Client: The target is a bacterial protein with a PUA-like domain, annotated as a likely RNA binder: MAKWLFKSEPNVWSWDMQVAKGDVGEEWNGVRNYLARNNMRAMQIGDQGFFYHSNIGKEIVGIVEVCALSHQDSTTDDPRWDCVDIRAVRPLKRPVTLAEVKGDPRLSEMALVTSMRLSVQPVTEEEWKIVCELGEIDP

My starting design is an antibody Fv: VH: EVKLEESGGGLVQPGGSMKLSCAASGFEFEWRNMDWVRQSPEKGLEWVAEIKGLMQNSATNYAESVKGRFTISRDDSRSVVYLQMNNLKPEDTGIYYCTGIAFEYWGQGTTLTVSS VL: DIVLTQSPASLAVSLGQRATISCRASESLRSRFKDELNWFQQKAGQPPKFLIYAAKRLRSGVPARFSGSGSGTDFSLIIHPVEEDDTAVYFCQQRKSLVTTFGGGTKLEIK

The predicted pose of the binder on its target:
Amino acid sequence: MAKWLFKSEPNVWSWDMQVAKGDVGEEWNGVRNYLARNNMRAMQIGDQGFFYHSNIGKEIVGIVEVCALSHQDSTTDDPRWDCVDIRAVRPLKRPVTLAEVKGDPRLSEMALVTSMRLSVQPVTEEEWKIVCELGEIDP
Amino acid sequence: EVKLEESGGGLVQPGGSMKLSCAASGFEFEWRNMDWVRQSPEKGLEWVAEIKGLMQNSATNYAESVKGRFTISRDDSRSVVYLQMNNLKPEDTGIYYCTGIAFEYWGQGTTLTVSS
Amino acid sequence: DIVLTQSPASLAVSLGQRATISCRASESLRSRFKDELNWFQQKAGQPPKFLIYAAKRLRSGVPARFSGSGSGTDFSLIIHPVEEDDTAVYFCQQRKSLVTTFGGGTKLEIK
């Protein structure tokens, strides 16, 4: 199963709002970046990802999973734009800050560090394990 | 792999009680919602109860037909969900399925027969 | 509770033909961006198998000959072409409300 990271501004769509959607989940719409869209097209049901609060929080707070394959983004009729649906799985026991990620040499190549403007990113299995360790949860 | 295994079914007289168990493995059980769904020839599939995971404080929801008689609960340390059934009626007869992760995984079911 | 009414109760279809199963909800199943209507397949002696979510999106591993359509209160499951392996009872389910409900089921037989 592939691993991902989803960035969200908490004033727009927070972890708590994602949790409130329960098992049904929510469309990850509004993505207008070609690479982020392509990443969503590569996802499979059950792929997991980190939920990252950008801007204000700057921290990974929880784990989500893909519950709907890539489909038309409902906020536009333009067929170029797709999205997946995600649902909350669990919180990290301890949030992992962007500063902690940047300060860990084992994560220097992580897309959260190297591609800071990309809102939907791949995460390697090794990076996943390290972030889970920092978040005090089992990978 | 996700596995769900129900147990505890059998024959019971009207007015009696029975407790079903569902042993779960292969996923982070304490964070996942779990449901019981029953099936009979007369009523088909009928959702019975839900218990939420830790993110929603293990909140419970029940079908109107079982409220006040059935109690869903969970033991996260043992990864087991239970269904305590009291004041059983003949219409409660059926196969009881444990299901989880938004109805994506189902056990094989355990049969409850309520008959004198 | 939201009532789901399926029709027909049973259906016999020749191999290779089209089967259409209807599900009508007592109120709209629309929620923000999607309809909260699922379809399940149940073969004899087995638990239900999740086929379709959000009215028309296939679960992983479900053959493309299955499709879903409709919105709001009126939905259909379509199987085309029908194969021997499709002999089963099909149920719709709504998840719009906290009290989840199922349709009464439709038996599909291959002539």

How does it sit?

Consultant: The structures and binding effects here, however plausible, are only computed predictions. I number each chain sequentially, marking heavy and light residues H: and L: and leaving target residues unprefixed.

H:Trp31 and H:Met55 cover the target strand around Arg90 and Pro91, while H:Asn33 and H:Ala102 meet the loop residue Asp23. H:Arg32 pairs with Glu65, and H:Glu104 with Arg87. The light chain reaches Glu26, His71 and Asp85.

Client: Take L:S31I/L:F33L/L:E36D/L:R59L. L:Phe33 rests on Glu26, Asn29 and Thr75, while the others graze Lys21, Val24, Ile45 and Cys67. Does binding drop?

Consultant: Yes, predicted binding drops sharply. L:Leu33 lies against Ser74, and the other three lose touch. Several small losses may add up.

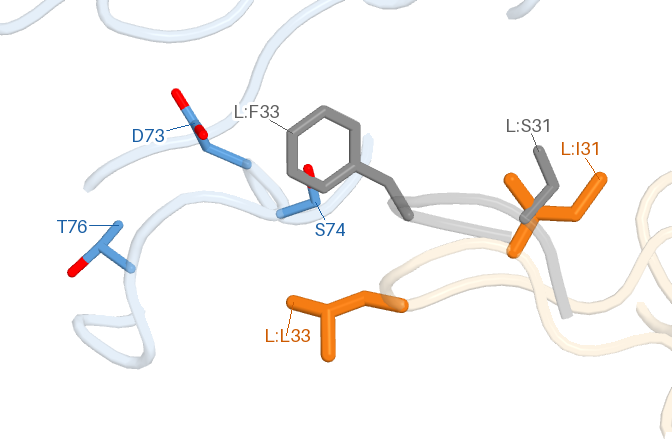
L:F33L and L:S31I near target Asp73, Ser74 and Thr76, with the old binder overlaid on the new pose; old side chains are gray, new ones orange and target residues blue. The close-ups each come from a single predicted structure, whose polar contacts are dashed; the discussion ignores those that don't recur across predictions.

Client: In H:M55L/H:N57G/L:F33R/L:K34S, the methionine spans Val19 and Ala88 through Pro91, the asparagine has no lasting contact, the phenylalanine sits as before and the lysine pairs with Asp85. What happens to complex formation?

Consultant: It is predicted to be disfavoured. L:Arg33 pairs with Glu26, but L:Arg32 loses that pairing and the Asp85 bridge from position 34 disappears. H:Leu55 misses Val89 and Arg90, perhaps lacking methionine's reach.

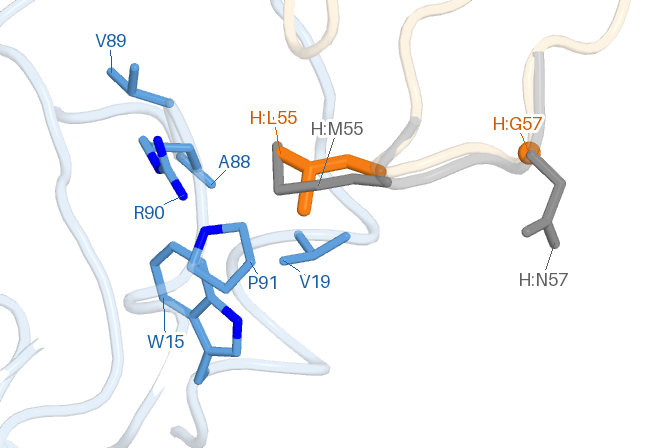
H:M55L and H:N57G with target Trp15, Val19 and Ala88 through Pro91.

Client: H:N33R/H:Q56Y/H:A102E/L:K34A replaces two residues touching Asp23, a hydrogen bond to Val19's backbone and the Asp85 bridge. How would you classify it?

Consultant: As strongly affinity-reducing in the model, with no reliable placement. Larger side chains could crowd Asp23, and glutamate could repel it.

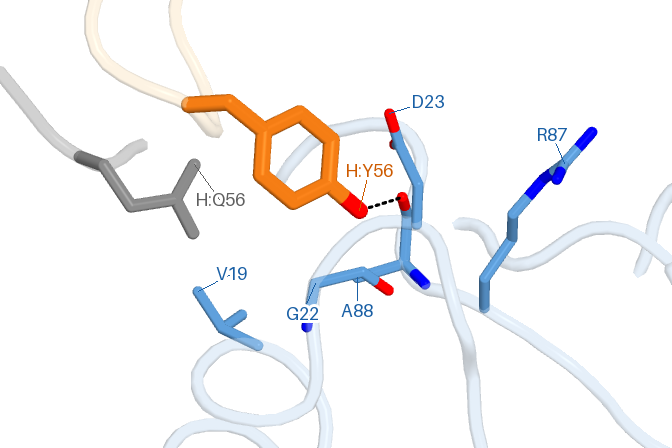
H:Q56Y near target Val19, Asp23 and Arg87.

Client: H:N33Q alone lengthens an amide that lies against Asp23. Is it predicted to bind more strongly?

Consultant: Yes, it appears to, and it becomes the parent. The glutamine only brushes Asp23, so the contacts don't explain the gain.

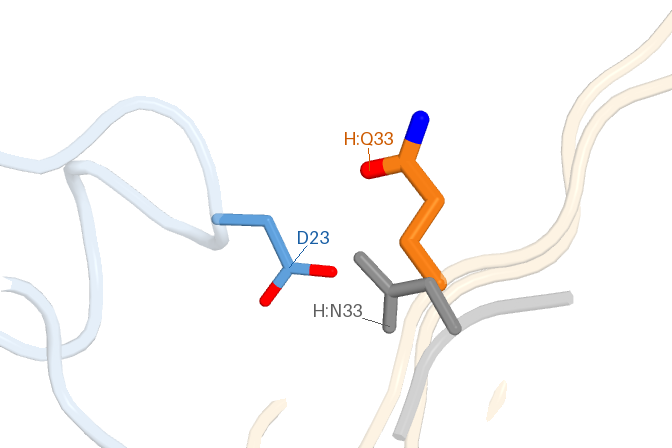
H:N33Q beside target Asp23.

Client: Consider L:F33L/L:E36N/L:S60D/L:R95N. In this parent those positions respectively touch Glu26 and Thr75, pair with Lys21, graze Ile45 and rest on Val24. Is the mutant a weaker binder?

Consultant: No, predicted binding is about unchanged, and the parent stays. The Lys21 bridge goes and positions 33 and 95 loosen, but L:Asp60 settles on Ile45, H:Trp31 on Val89 and H:Ile101 on Asp23. These may offset each other. Leucine at light 33 can apparently be tolerated.

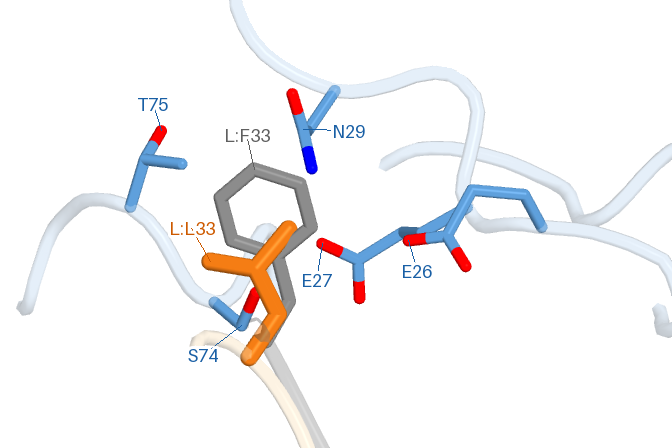
L:F33L with target Glu26, Asn29, Ser74 and Thr75.

Client: Now judge H:E28L/H:E30I/H:E104D/L:F33Y. H:Glu28 skims Val89 and Arg90, H:Glu30 has no stable contact, H:Glu104 pairs with Arg87, and L:Phe33 touches Glu26 and Thr75. Does binding fall?

Consultant: No, it climbs in the prediction, making this the parent. L:Tyr33 hydrogen-bonds to Glu26 and contacts Glu27 and Ser74, while H:Asp104 keeps the Arg87 bridge. H:Arg32 gains contacts with Asp23 and Ala88's backbone. The new hydroxyl may help, as may shedding two negative charges when facing an acidic patch, but neither is isolated.

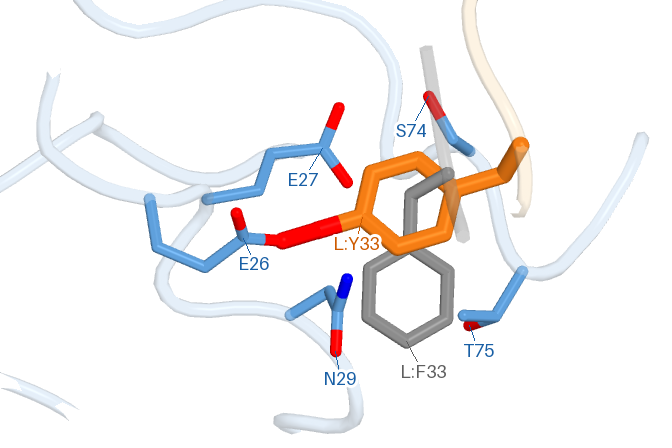
L:F33Y with target Glu26, Glu27 and Ser74.

Client: What about H:L28N/H:R32L/L:R57I? H:Leu28 skims Val89 and Arg90. H:Arg32 now pairs with Asp23 and bonds to the Ala88 and Val89 backbone, while L:Arg57 engages Glu27 and His71.

Consultant: Complex formation is predicted to be heavily disfavoured, and no dependable pose emerges. Hydrocarbon side chains cannot supply either arginine's charge or hydrogen bonds, which probably matters here.

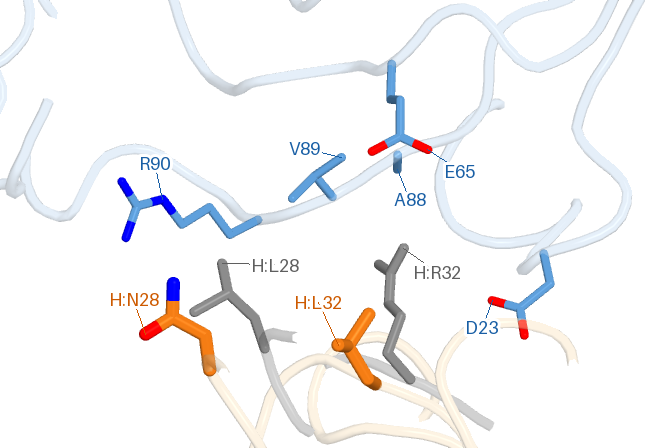
H:R32L and H:L28N near target Asp23, Ala88, Val89 and Arg90.

Client: H:Q56A/H:D104Q/L:R95I changes the glutamine bonded to Val19, the aspartate paired with Arg87 and an arginine grazing Val24. Enhancing, reducing or neutral?

Consultant: Affinity-reducing, by prediction. L:Ile95 nestles against Val24, but H:Ala56 leaves Val19, neutral H:Gln104 cannot form the salt bridge, and L:Tyr33 loses its Glu26 bond. Those losses plausibly outweigh the added packing.

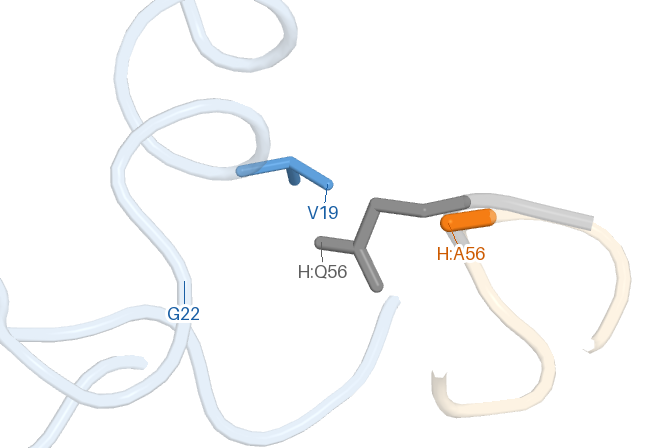
H:Q56A near target Val19 and Gly22.

Client: In H:I101M/L:Y33T/L:R59N/L:R95T, the isoleucine brushes Asp23 and Arg87, the tyrosine bonds to Glu26, and the arginines lie near Arg87 and Val24 respectively. Is binding expected to strengthen?

Consultant: No, it appears far weaker. L:Thr33 still bonds to Glu26 but misses Ser74. Elsewhere, H:Asp104 loses its Arg87 bridge and L:Tyr53 its Asp85 bond. Keeping the Glu26 bond seems insufficient when its surroundings loosen.

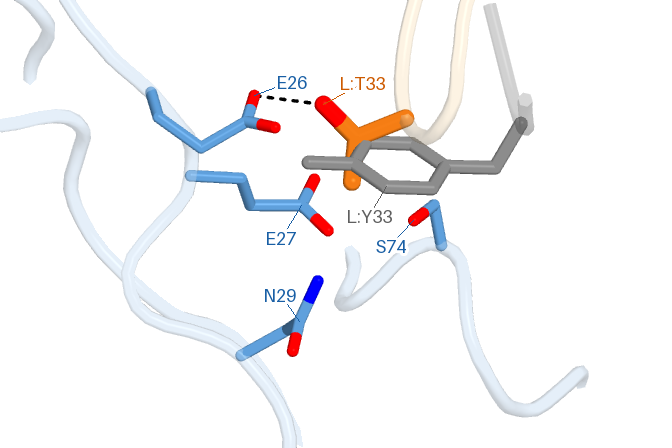
L:Y33T with target Glu26, Glu27 and Ser74.

Client: H:R32Y/L:Y33L/L:R57T replaces the residues engaging Asp23, Glu26 and Glu27, respectively. Does that weaken the binder?

Consultant: Yes, greatly, according to the model, which finds no convincing arrangement. Three polar links to acidic side chains change together, so the blame cannot be apportioned.

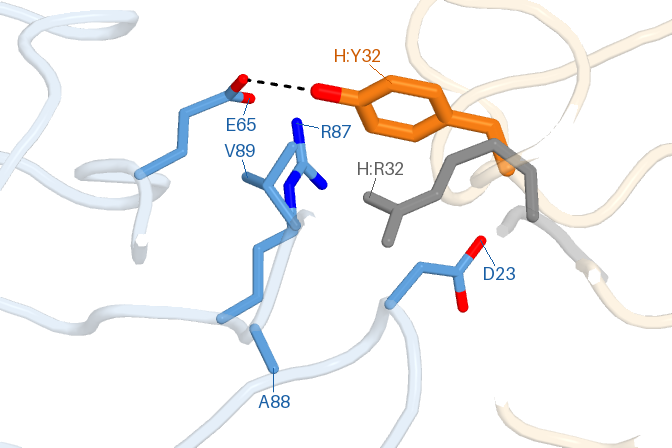
H:R32Y near target Asp23, Glu65, Ala88 and Val89.

Client: Judge H:W31D/H:R32F/H:I101W. The tryptophan covers Val89 through Pro91, the arginine links Asp23 to that strand, and the isoleucine brushes Asp23 and Arg87. Does binding drop?

Consultant: Yes, steeply in the prediction, leaving the pose uncertain. Aspartate lacks tryptophan's broad packing face and phenylalanine lacks arginine's hydrogen-bond donors, so two neighbouring anchors are probably lost.

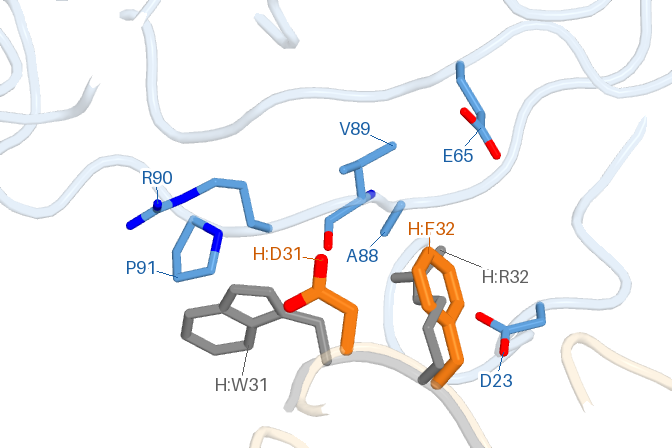
H:R32F and H:W31D near target Asp23 and Ala88 through Pro91, with the mutant overlaid on the parent's pose.

Client: With H:A102G/L:Y33W/L:S60N, the alanine starts against Asp23 and Val24, the tyrosine bonded to Glu26 and the serine against Ile45. How does the complex fare?

Consultant: Its formation is predicted to be less favourable. H:Gly102 bonds to Asp23 through its backbone but leaves Val24. L:Trp33 contacts Asn29, Ser74 and Thr75 without the Glu26 bond, and H:Arg32 loses its Ala88 bond. A bigger ring apparently doesn't compensate.

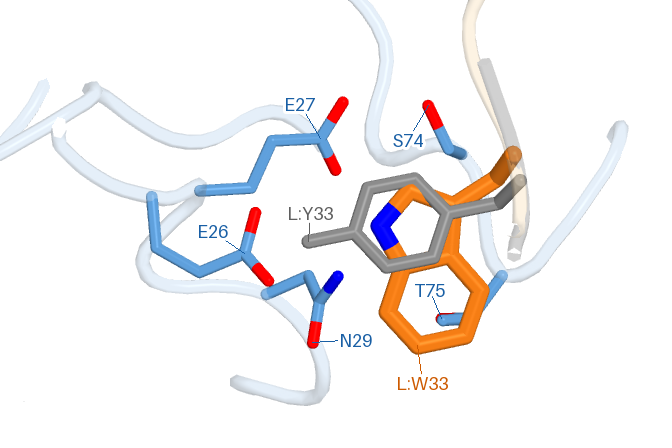
L:Y33W with target Glu26, Asn29, Ser74 and Thr75.

Client: Classify H:R32K alone. The arginine pairs with Asp23 and bonds to the backbone of Ala88 and Val89.

Consultant: It is predicted to reduce affinity. Lysine keeps the Asp23 salt bridge but makes neither backbone bond. This single mutation suggests that charge is only part of the job: arginine's branched guanidinium group can serve several acceptors at once.

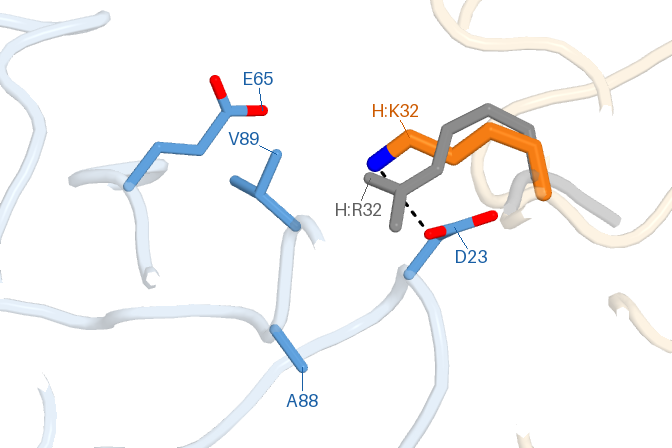
H:R32K with target Asp23, Ala88 and Val89.

Client: Take L:Y33R/L:Y53R/L:R59I. L:Tyr33 bonds to Glu26, the framework residue L:Tyr53 touches Ala68 and bonds to Asp85, and L:Arg59 sits near the like-charged Arg87. Is binding predicted to improve?

Consultant: No, it appears weaker. L:Arg33 lies on Ser74 and Thr75, away from Glu26. L:Arg53 bonds to Val24's backbone but approaches Arg87, so one possible repulsion replaces another. Positive charge seems useful only when well placed.

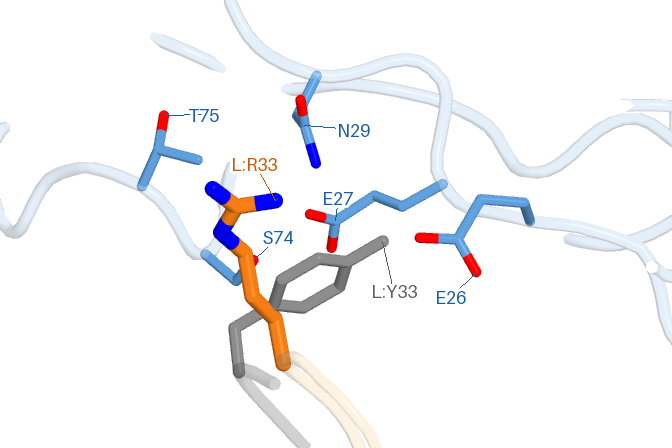
L:Y33R with target Glu26, Ser74 and Thr75.

Client: In H:Q56L/L:L98V/L:T100L, the glutamine touches Val19 and bonds to its backbone, while neither light residue has a lasting target contact. Does this make a weaker binder?

Consultant: No, a stronger one by prediction, and it becomes the parent. H:Leu56 rests on Val19 without the hydrogen bond, and L:Arg95 closes onto Val24. Hydrophobic contact may suffice at 56, given that alanine lost touch there. The light mutations remain off the target but could contribute indirectly.

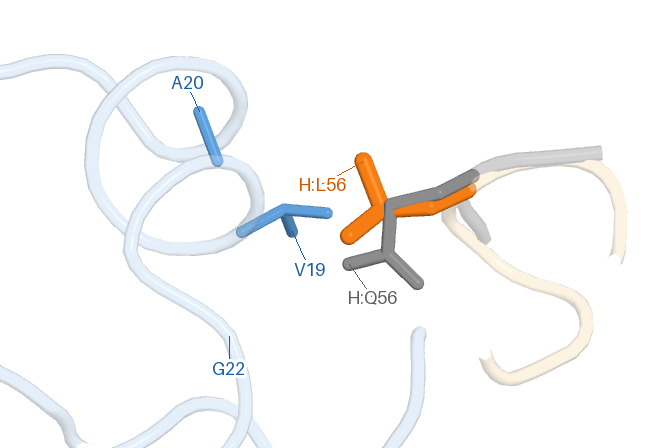
H:Q56L with target Val19, Ala20 and Gly22.

Client: Judge H:R32L/H:A102I/L:Y33I/L:R59W. H:Arg32 holds Asp23 and the strand backbone, H:Ala102 touches Asp23 and Val24, L:Tyr33 bonds to Glu26 and Asn29, and L:Arg59 grazes Cys67. Does binding drop?

Consultant: Yes, predicted binding falls greatly, with no trustworthy pose. Side-chain hydrogen bonding is removed at heavy 32 and light 33, and isoleucine may overfill the alanine's space.

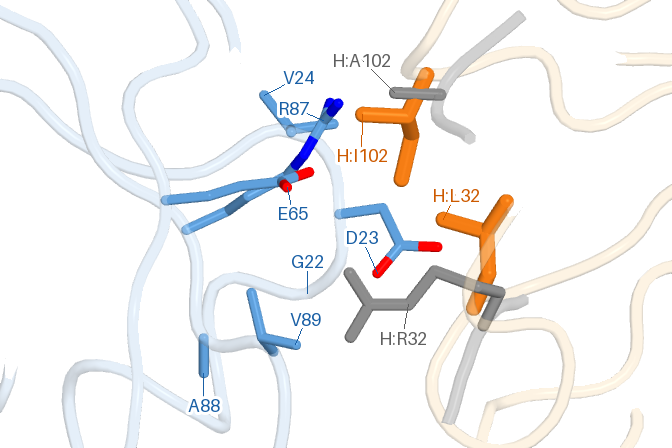
H:R32L and H:A102I near target Asp23, Val24, Ala88 and Val89, with the mutant overlaid on the parent's pose.

Client: Which design comes out best?

Consultant: The one carrying H:E28L/H:E30I/H:N33Q/H:Q56L/H:E104D and L:F33Y/L:L98V/L:T100L. It is predicted to bind far better than the start, with a confidently modelled interface.

Its sequence is: VH: EVKLEESGGGLVQPGGSMKLSCAASGFLFIWRQMDWVRQSPEKGLEWVAEIKGLMLNSATNYAESVKGRFTISRDDSRSVVYLQMNNLKPEDTGIYYCTGIAFDYWGQGTTLTVSS VL: DIVLTQSPASLAVSLGQRATISCRASESLRSRYKDELNWFQQKAGQPPKFLIYAAKRLRSGVPARFSGSGSGTDFSLIIHPVEEDDTAVYFCQQRKSVVLTFGGGTKLEIK

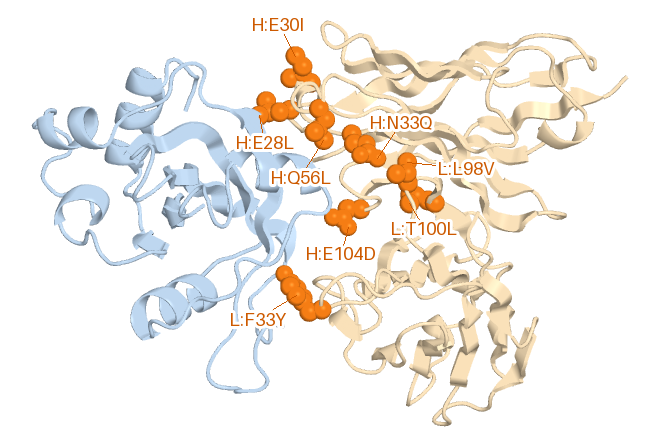
The whole final complex, with the target pale blue, the binder pale orange and side chains that differ from the start as orange spheres.

Client: So what does this target want?

Consultant: The predictions most clearly favour arginine at heavy 32, linking Asp23 to the backbone of Ala88 and Val89. Around it they favour hydrophobic cover from H:Trp31 and H:Met55 near Pro91, with H:Leu56 on Val19. Near Asp23 they favour glutamine at heavy 33 and a small alanine at heavy 102, with an acid at heavy 104 facing Arg87.

On the light chain, they favour tyrosines at 33 and 53, which combine packing with hydrogen bonds to Glu26 and Asp85, and the basic L:Lys34 and L:Arg57 facing Glu26 and Glu27.

They argue against replacing H:Arg32, even with lysine, crowding Asp23, or trading polar anchors for hydrophobic bulk. Only heavy 32 and 33 are changed singly, so the other preferences are less certain.